# Tuning a nanobody against a DUF892 family protein

The target is a DUF892 family protein from Bradyrhizobium, possibly one domain of it: MKDLQKHLKKLRTDAAECKLISDLATDLEKRELFARLTDHLSVLASEVERAISAKVSQHGDGAIKTVARCSRIGSGFTTAALM

The starting nanobody, numbered sequentially along its chain: QVQLQESGGGLVQAGGSLRLSCAASGYTSSILGLGWYRQAPGKEREFVAAILSERTIYYADSVKGRFTISRDNAKNTVYLQMNSLKPEDTAVYYCAAIAYSYYLRQYWGQGTQVTVSS

Co-folded model of the target and the binder:
């Protein structure tokens, strides 16, 4: 839990930094690159936040835990683990 | 919600100095960075300076060496010390906060006018 919270904080901070780098950039390629990085980091932060929320609620809703053991259509990803 | 209130704008002669302040209130624990943007008449809003919660500081090239951003964490206040002001610094200066609760968001103050006469 504390490790995920620390990771979440870092992702959010990195997203904010990329936003500022994009805003200050005068080169179009650099501006667009850092805008894309901001978006990607924001998506990752959202995924970590959902994982934290799932862990908090897992005690009260055990049916959702351990999706890593469940088959998932079309995915070898940990996406199945977050269900 | 984050609210931002700027102060310290005004009229100053070229070569003069001003210090802008921006006090943040509301859900300030979500703030990751505070900064300043400006918009001159007929131009797009442009980045001036920002300070992140992690003490990372950025300046636009046009203000480096003349402007200094700082923050008082106890007061949730960011400052912009503007020295060696030029007529091209004339603009409305907006305080901005980058915050994260569910999404990365940017909050804006109402702006404060800075006018530098030649």
């Amino acid at each position: 839990m504390k490790d995920l919270q620390k990771h979440l904080k870092k992702l959010r901070t990195d997203a904010a930094e990329c936003k500022l780098i994009s805003d200050l950039a005068t080169d179009l390629e650099k501006r667009e690159l850092f805008a894309r990085l901001t978006d990607h980091l924001s998506v990752l932060a959202s995924e970590v936040e959902r994982a934290i929320s799932a862990k908090v609620s897992q005690h009260g809703d055990g049916a959702i835990k351990t999706v890593a053991r469940c088959s998932r259509i079309g995915s070898g990803f940990t996406t199945a683990a977050l269900m | 919600q984050v609210q931002l209130q700027e102060s310290g704008g005004g009229l100053v002669q070229a070569g003069g100095s001003l210090r802008l302040s921006c006090a943040a209130s509301g859900y300030t624990s979500s703030i990751l960075g505070l900064g300043w943007y400006r918009q001159a008449p007929g131009k797009e809003r442009e980045f001036v300076a920002a300070i992140l919660s992690e003490r990372t500081i950025y300046y636009a090239d046009s203000v480096k060496g003349r402007f200094t951003i700082s923050r008082d964490n106890a007061k949730n206040t960011v400052y912009l010390q503007m020295n060696s002001l030029k007529p091209e610094d004339t603009a409305v200066y907006y305080c901005a906060a980058i915050a994260y609760s569910y999404y990365l968001r940017q909050y804006w103050g109402q702006g404060t006018q800075v006018t530098v006469s030649s």

All structures and binding outcomes here are computed predictions, not measurements.

## 1. Y58G and S101T

Is the variant with Y58G and S101T predicted to gain or lose affinity?

Result: It is predicted to lose a great deal. In CDR2, Tyr58 hydrogen-bonds to the target's Glu17 and packs against Glu17, Leu20, Ile21 and Leu24. In CDR3, the backbone of Ser101 bonds to the target's Arg12. The variant finds no reliable pose. Removing the ring is the probable cause, though threonine may contribute.

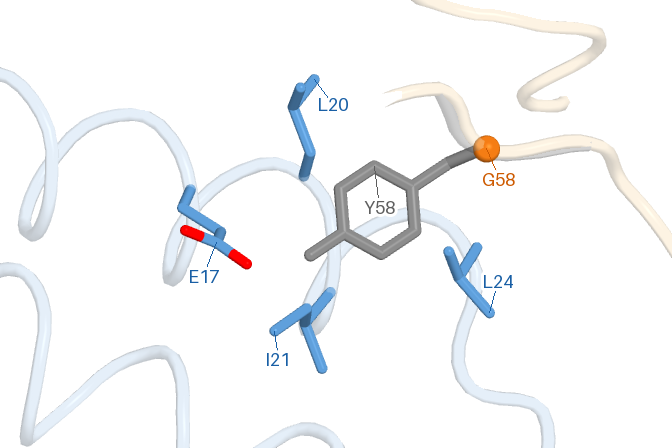
Y58G overlaid on the earlier pose, with the old side chain gray, the new residue orange and target Glu17, Leu20, Ile21 and Leu24 blue. Throughout, dashed lines are the polar contacts of just the one model drawn; some don't hold up in repeat predictions, and the text doesn't count them.

## 2. E54D and Y58K

Are E54D and Y58K expected to strengthen, weaken or preserve binding?

Result: They weaken it greatly, by this estimate, and the placement is again uncertain. Glu54 in CDR2 only grazes the target's Lys9 and Thr13, so suspicion falls on position 58. Lysine could pair with the target's Glu17, but a flexible, charged chain seems poor cover for the neighboring hydrophobic patch.

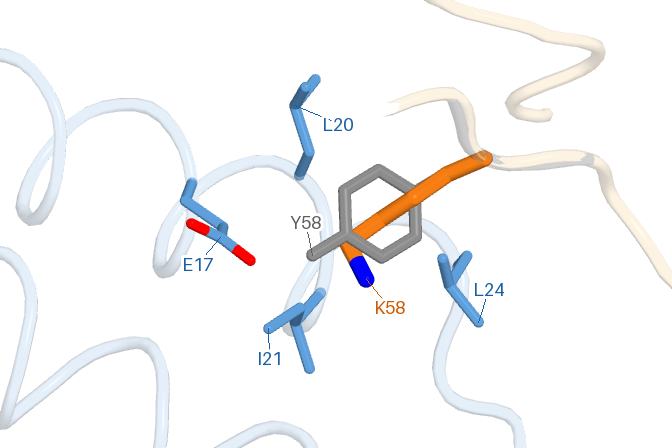
Y58K overlaid on the earlier pose, near target Glu17, Leu20, Ile21 and Leu24.

## 3. Y100W

Does Y100W reduce predicted affinity?

Result: No, predicted affinity rises sharply. In CDR3, Tyr100 rests on the target's Arg12 and hydrogen-bonds to the backbone of Ser42. Tryptophan keeps Arg12, packs against Ser42 and Ala45, and bonds to Glu49. Its broader ring and NH donor appear well suited to bridging these helical residues.

The binder's Tyr102 also gains a backbone bond to target Ser46, while Tyr58 loses touch with target Leu24. This becomes the working design.

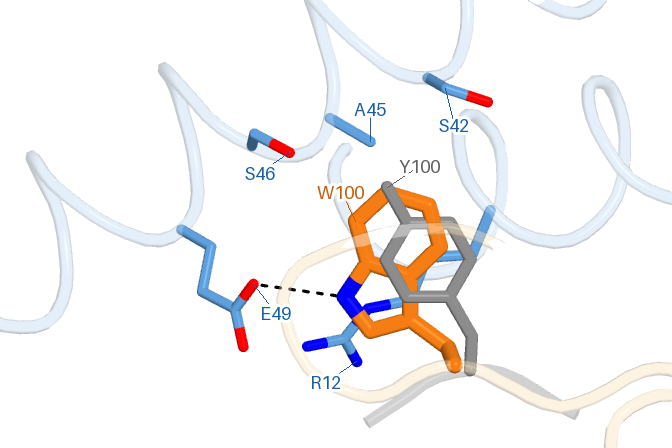
Y100W among target Arg12, Ser42, Ala45, Ser46 and Glu49.

## 4. L52F

Is the L52F variant predicted to gain or lose affinity?

Result: It is predicted to lose a lot. Leu52 in CDR2 lies against the target's Glu17 and Leu20, and phenylalanine adds Ala16. But the binder's Phe47 shifts from target Asp23 toward Leu20, and Trp100 and Tyr102 lose their bonds to target Glu49 and Ser46. The extra bulk may nudge the whole nanobody out of position. Leu52 stays.

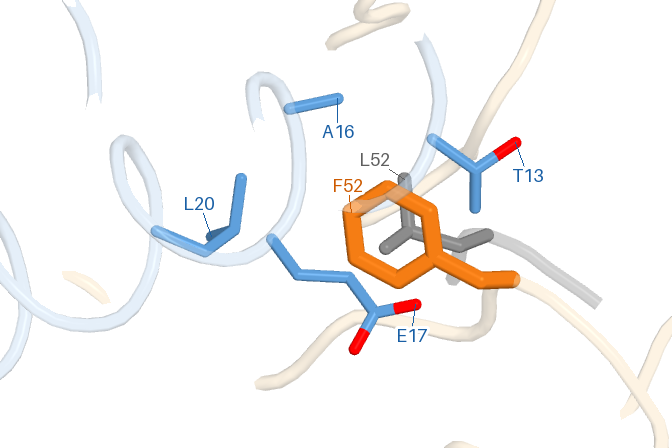
L52F beside target Thr13, Ala16, Glu17 and Leu20.

## 5. L32I

What is the best estimate of how L32I affects binding?

Result: Binding is preserved, by this estimate. Both isomers at this CDR1 position pack against the target's Arg12 and Ala16, suggesting that the exact branching matters little. The working design keeps leucine.

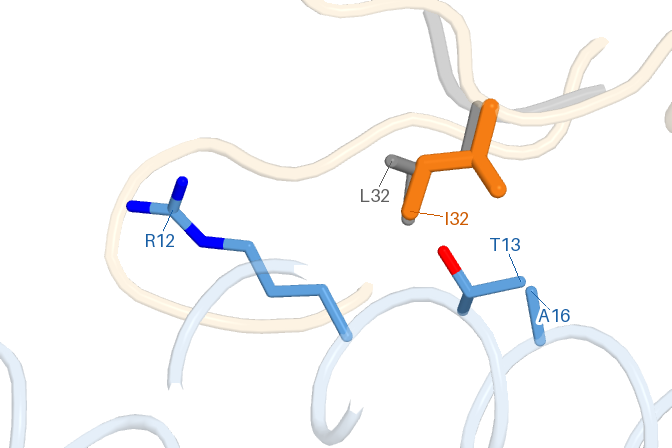
L32I beside target Arg12, Thr13 and Ala16.

## 6. I98S and L104Q

Do I98S and L104Q reduce predicted affinity?

Result: Yes, predicted affinity falls steeply. In CDR3, Ile98 covers the target's Ala16 and Leu20, while Leu104 covers Ala15 and Ala16. With both made polar, no convincing complex emerges. This nonpolar surface probably offers little to replace the hydrogen bonds that serine and glutamine make with water, though their separate effects are unknown.

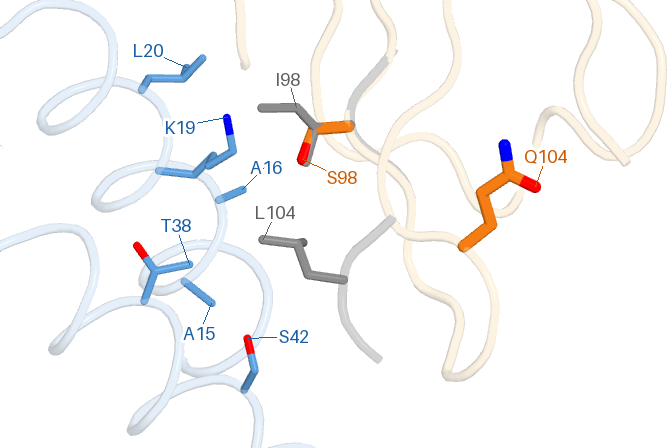
I98S and L104Q overlaid on the earlier pose, near target Ala15, Ala16, Lys19 and Leu20.

## 7. I98V

Is the I98V variant expected to gain or lose affinity?

Result: Likely neither. Valine keeps the target's Ala16, gives up Leu20 and picks up Lys19, against which the binder's Leu104 and Gln106 now also pack. These contacts may offset the smaller side chain. The substitution is not carried forward.

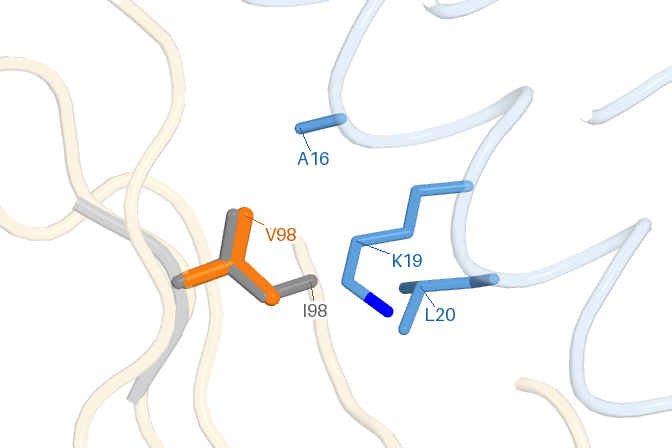
I98V beside target Ala16, Lys19 and Leu20.

## 8. W100H

Is W100H predicted to strengthen, weaken or preserve binding?

Result: It weakens binding, by this estimate. Histidine packs against and hydrogen-bonds to the target's Arg12, but loses tryptophan's contacts with Ser42, Ala45 and Glu49. The bond from the binder's Tyr102 to target Ser46 also goes. The smaller ring apparently cannot span the site, so Trp100 stays.

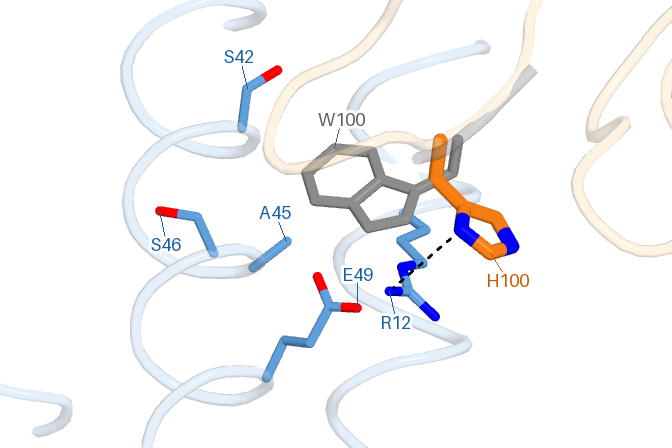
W100H among target Arg12, Ser42, Ala45, Ser46 and Glu49.

## 9. E54D

Does E54D alone reduce predicted affinity?

Result: No, predicted affinity is steady. Glu54 has no lasting target contact in the working design, and aspartate only brushes the target's Thr13. This supports Y58K as the source of the loss in trial 2. Glu54 is retained.

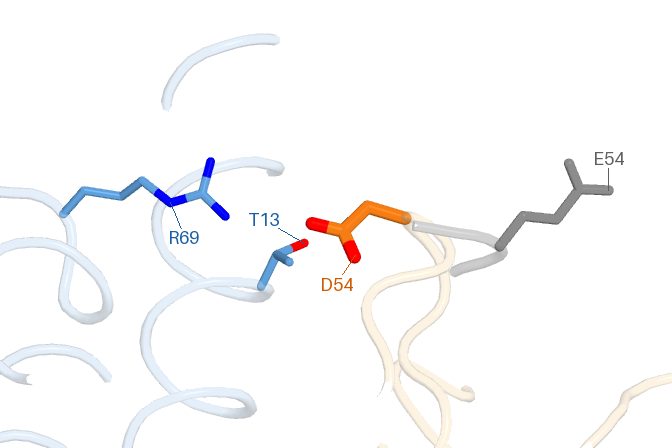
E54D near target Thr13 and Arg69, with the old binder overlaid on the new pose.

## 10. L32I and Y102K

Are L32I and Y102K expected to shift affinity up or down?

Result: Predicted affinity holds. Ile32 again preserves the contacts with target Arg12 and Ala16. In CDR3, Lys102 loses tyrosine's backbone bond to target Ser46 and merely skims Ser46 and Glu49, so that bond looks dispensable. Neither substitution is kept.

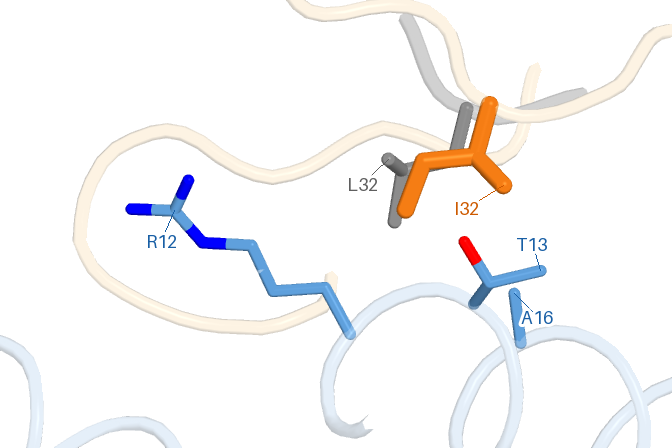
L32I beside target Arg12, Thr13 and Ala16.

## 11. Y102F and L104Y

What is the best estimate for Y102F with L104Y?

Result: Much weaker predicted binding, with no dependable pose. Since position 102 tolerates lysine, L104Y is the likelier cause. Leucine fits against the target's Ala15 and Ala16, where a long, rigid tyrosine may not have room. The working design is unchanged.

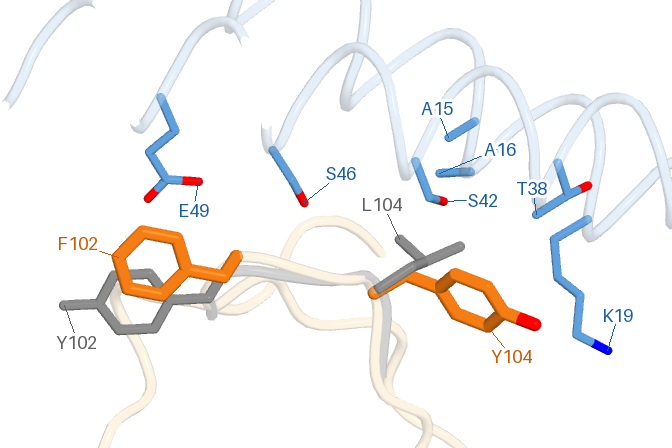
L104Y and Y102F near target Ala15, Ala16, Ser46 and Glu49.

## 12. I98L and Y103G

Do I98L and Y103G reduce predicted affinity?

Result: No, predicted affinity increases. Leu98 keeps isoleucine's contacts with the target's Ala16 and Leu20 and adds Lys19. Also in CDR3, Tyr103 only grazes target Ser46, and glycine makes no steady contact. The binder's Tyr58 regains target Leu24, while Tyr102 loses its bond to Ser46.

Better packing at 98, a more flexible loop, or both could explain the gain. The pair joins Trp100 in the working design.

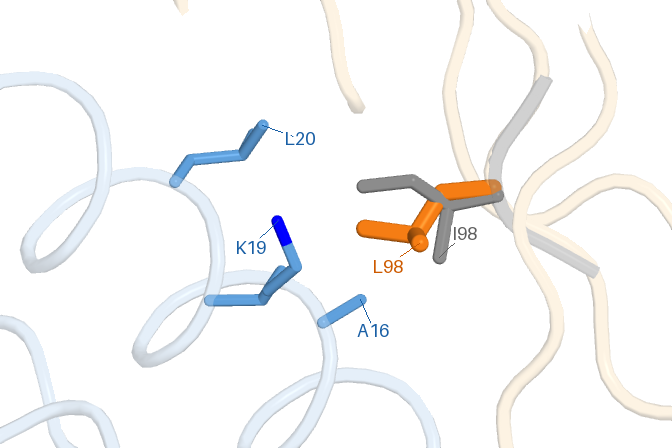
I98L beside target Ala16, Lys19 and Leu20.

## 13. Y58F and W100T

Is the variant with Y58F and W100T expected to gain or lose affinity?

Result: It is expected to lose heavily. Without the hydroxyl, Phe58 cannot bond to the target's Glu17 and touches only Leu20 and Ile21. Of tryptophan's target partners, Thr100 keeps only Arg12, and the binder's Leu104 slips off target Ala16. Either substitution could account for much of the drop, and neither is kept.

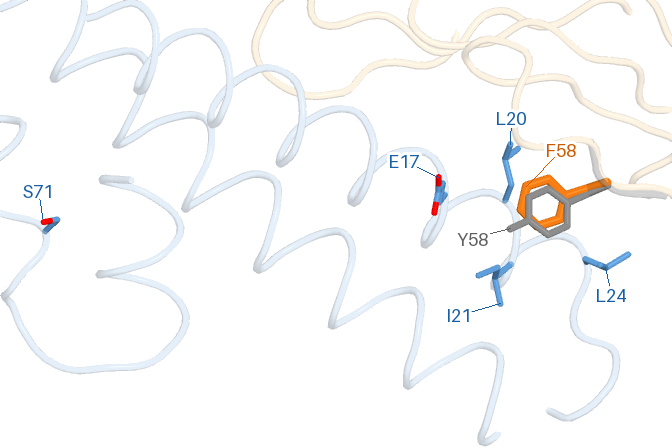
Y58F near target Glu17, Leu20, Ile21 and Leu24.

## 14. Y59G and L104I

Are Y59G and L104I predicted to strengthen, weaken or preserve binding?

Result: They weaken it, by this estimate. Ile104 still packs against the target's Ala15 and Ala16, and position 59 in CDR2 has only a glancing contact with target Leu24 before and after. The binder's Tyr58 loses Leu24, perhaps because glycine loosens its backbone, but the contacts do not clearly explain the decline. Both are set aside.

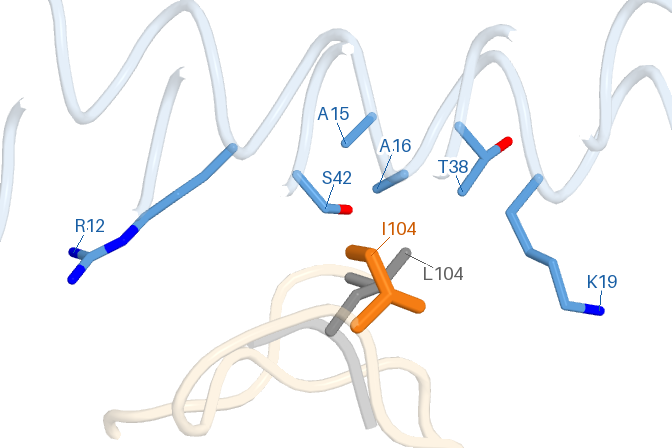
L104I near target Ala15, Ala16, Lys19 and Thr38.

## 15. T56K and W100N

Do T56K and W100N reduce predicted affinity?

Result: Yes, predicted affinity decreases. In CDR2, lysine turns threonine's faint contact with the target's Glu17 into a salt bridge. Asn100, like histidine, bonds to target Arg12 but gives up Ser42, Ala45 and Glu49. The binder's Tyr58 also loses target Ile21 and Leu24. The salt bridge apparently cannot repay these losses, so the working design stands.

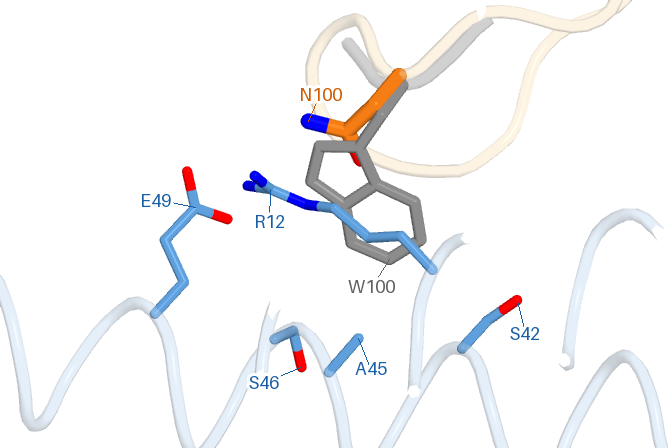
W100N among target Arg12, Ser42, Ala45, Ser46 and Glu49.

## 16. L52K and Y58W

Is the variant with L52K and Y58W predicted to gain or lose affinity?

Result: It is predicted to lose affinity. Lys52 forms a salt bridge with the target's Glu17 but abandons Leu20. Trp58 packs against target Glu17 and Leu20, yet loses tyrosine's hydrogen bond and its reach to Ile21 and Leu24. Together they seem to trade away too much hydrophobic coverage, and neither is kept.

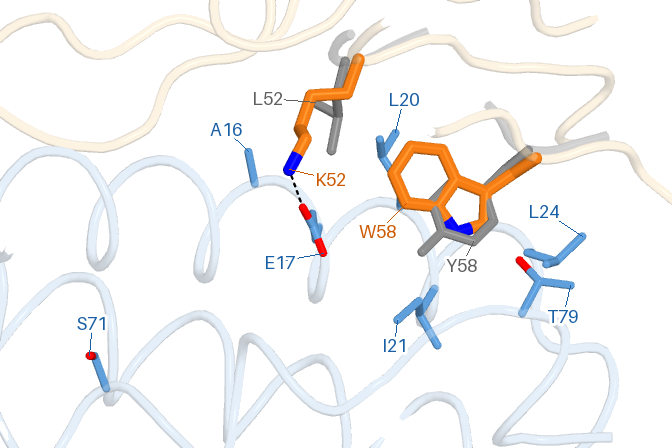
Y58W and L52K near target Glu17, Leu20, Ile21 and Leu24.

## What this target wants

The best design comes from trial 12. It carries I98L, Y100W and Y103G and is predicted to bind far better than the start.

Final sequence: QVQLQESGGGLVQAGGSLRLSCAASGYTSSILGLGWYRQAPGKEREFVAAILSERTIYYADSVKGRFTISRDNAKNTVYLQMNSLKPEDTAVYYCAALAWSYGLRQYWGQGTQVTVSS

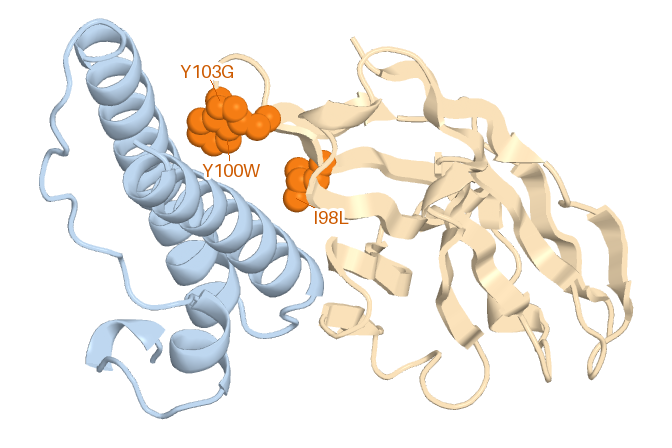
The final complex, with the target pale blue, the binder pale orange and the changed side chains as orange spheres.

The predictions favor hydrophobic coverage of the target helix running through Ala15, Ala16, Leu20, Ile21 and Leu24. Binder positions 32 and 98 suit medium aliphatic side chains, with some latitude in shape, while 52 and 104 do best as leucine among the options tried. In the framework and CDR2, Phe47 and Ala50 extend this surface, and Tyr37 and CDR3's Gln106 bond to target Asp23 and Lys19. None of those four is varied here.

Two binder aromatics combine packing with a hydrogen bond. Trp100, the clearest single gain, reaches from target Arg12 to Ser42, Ala45 and Glu49. Tyr58 covers the hydrophobic patch while bonding to target Glu17, and every variant replacing it fares worse, though always with a second substitution. Positions 54, 102 and 103 appear more forgiving.

The predictions argue against shrinking residue 100, putting bulky rings at 52 or probably 104, making both 98 and 104 polar, and giving up packing in exchange for a salt bridge to the target's Glu17.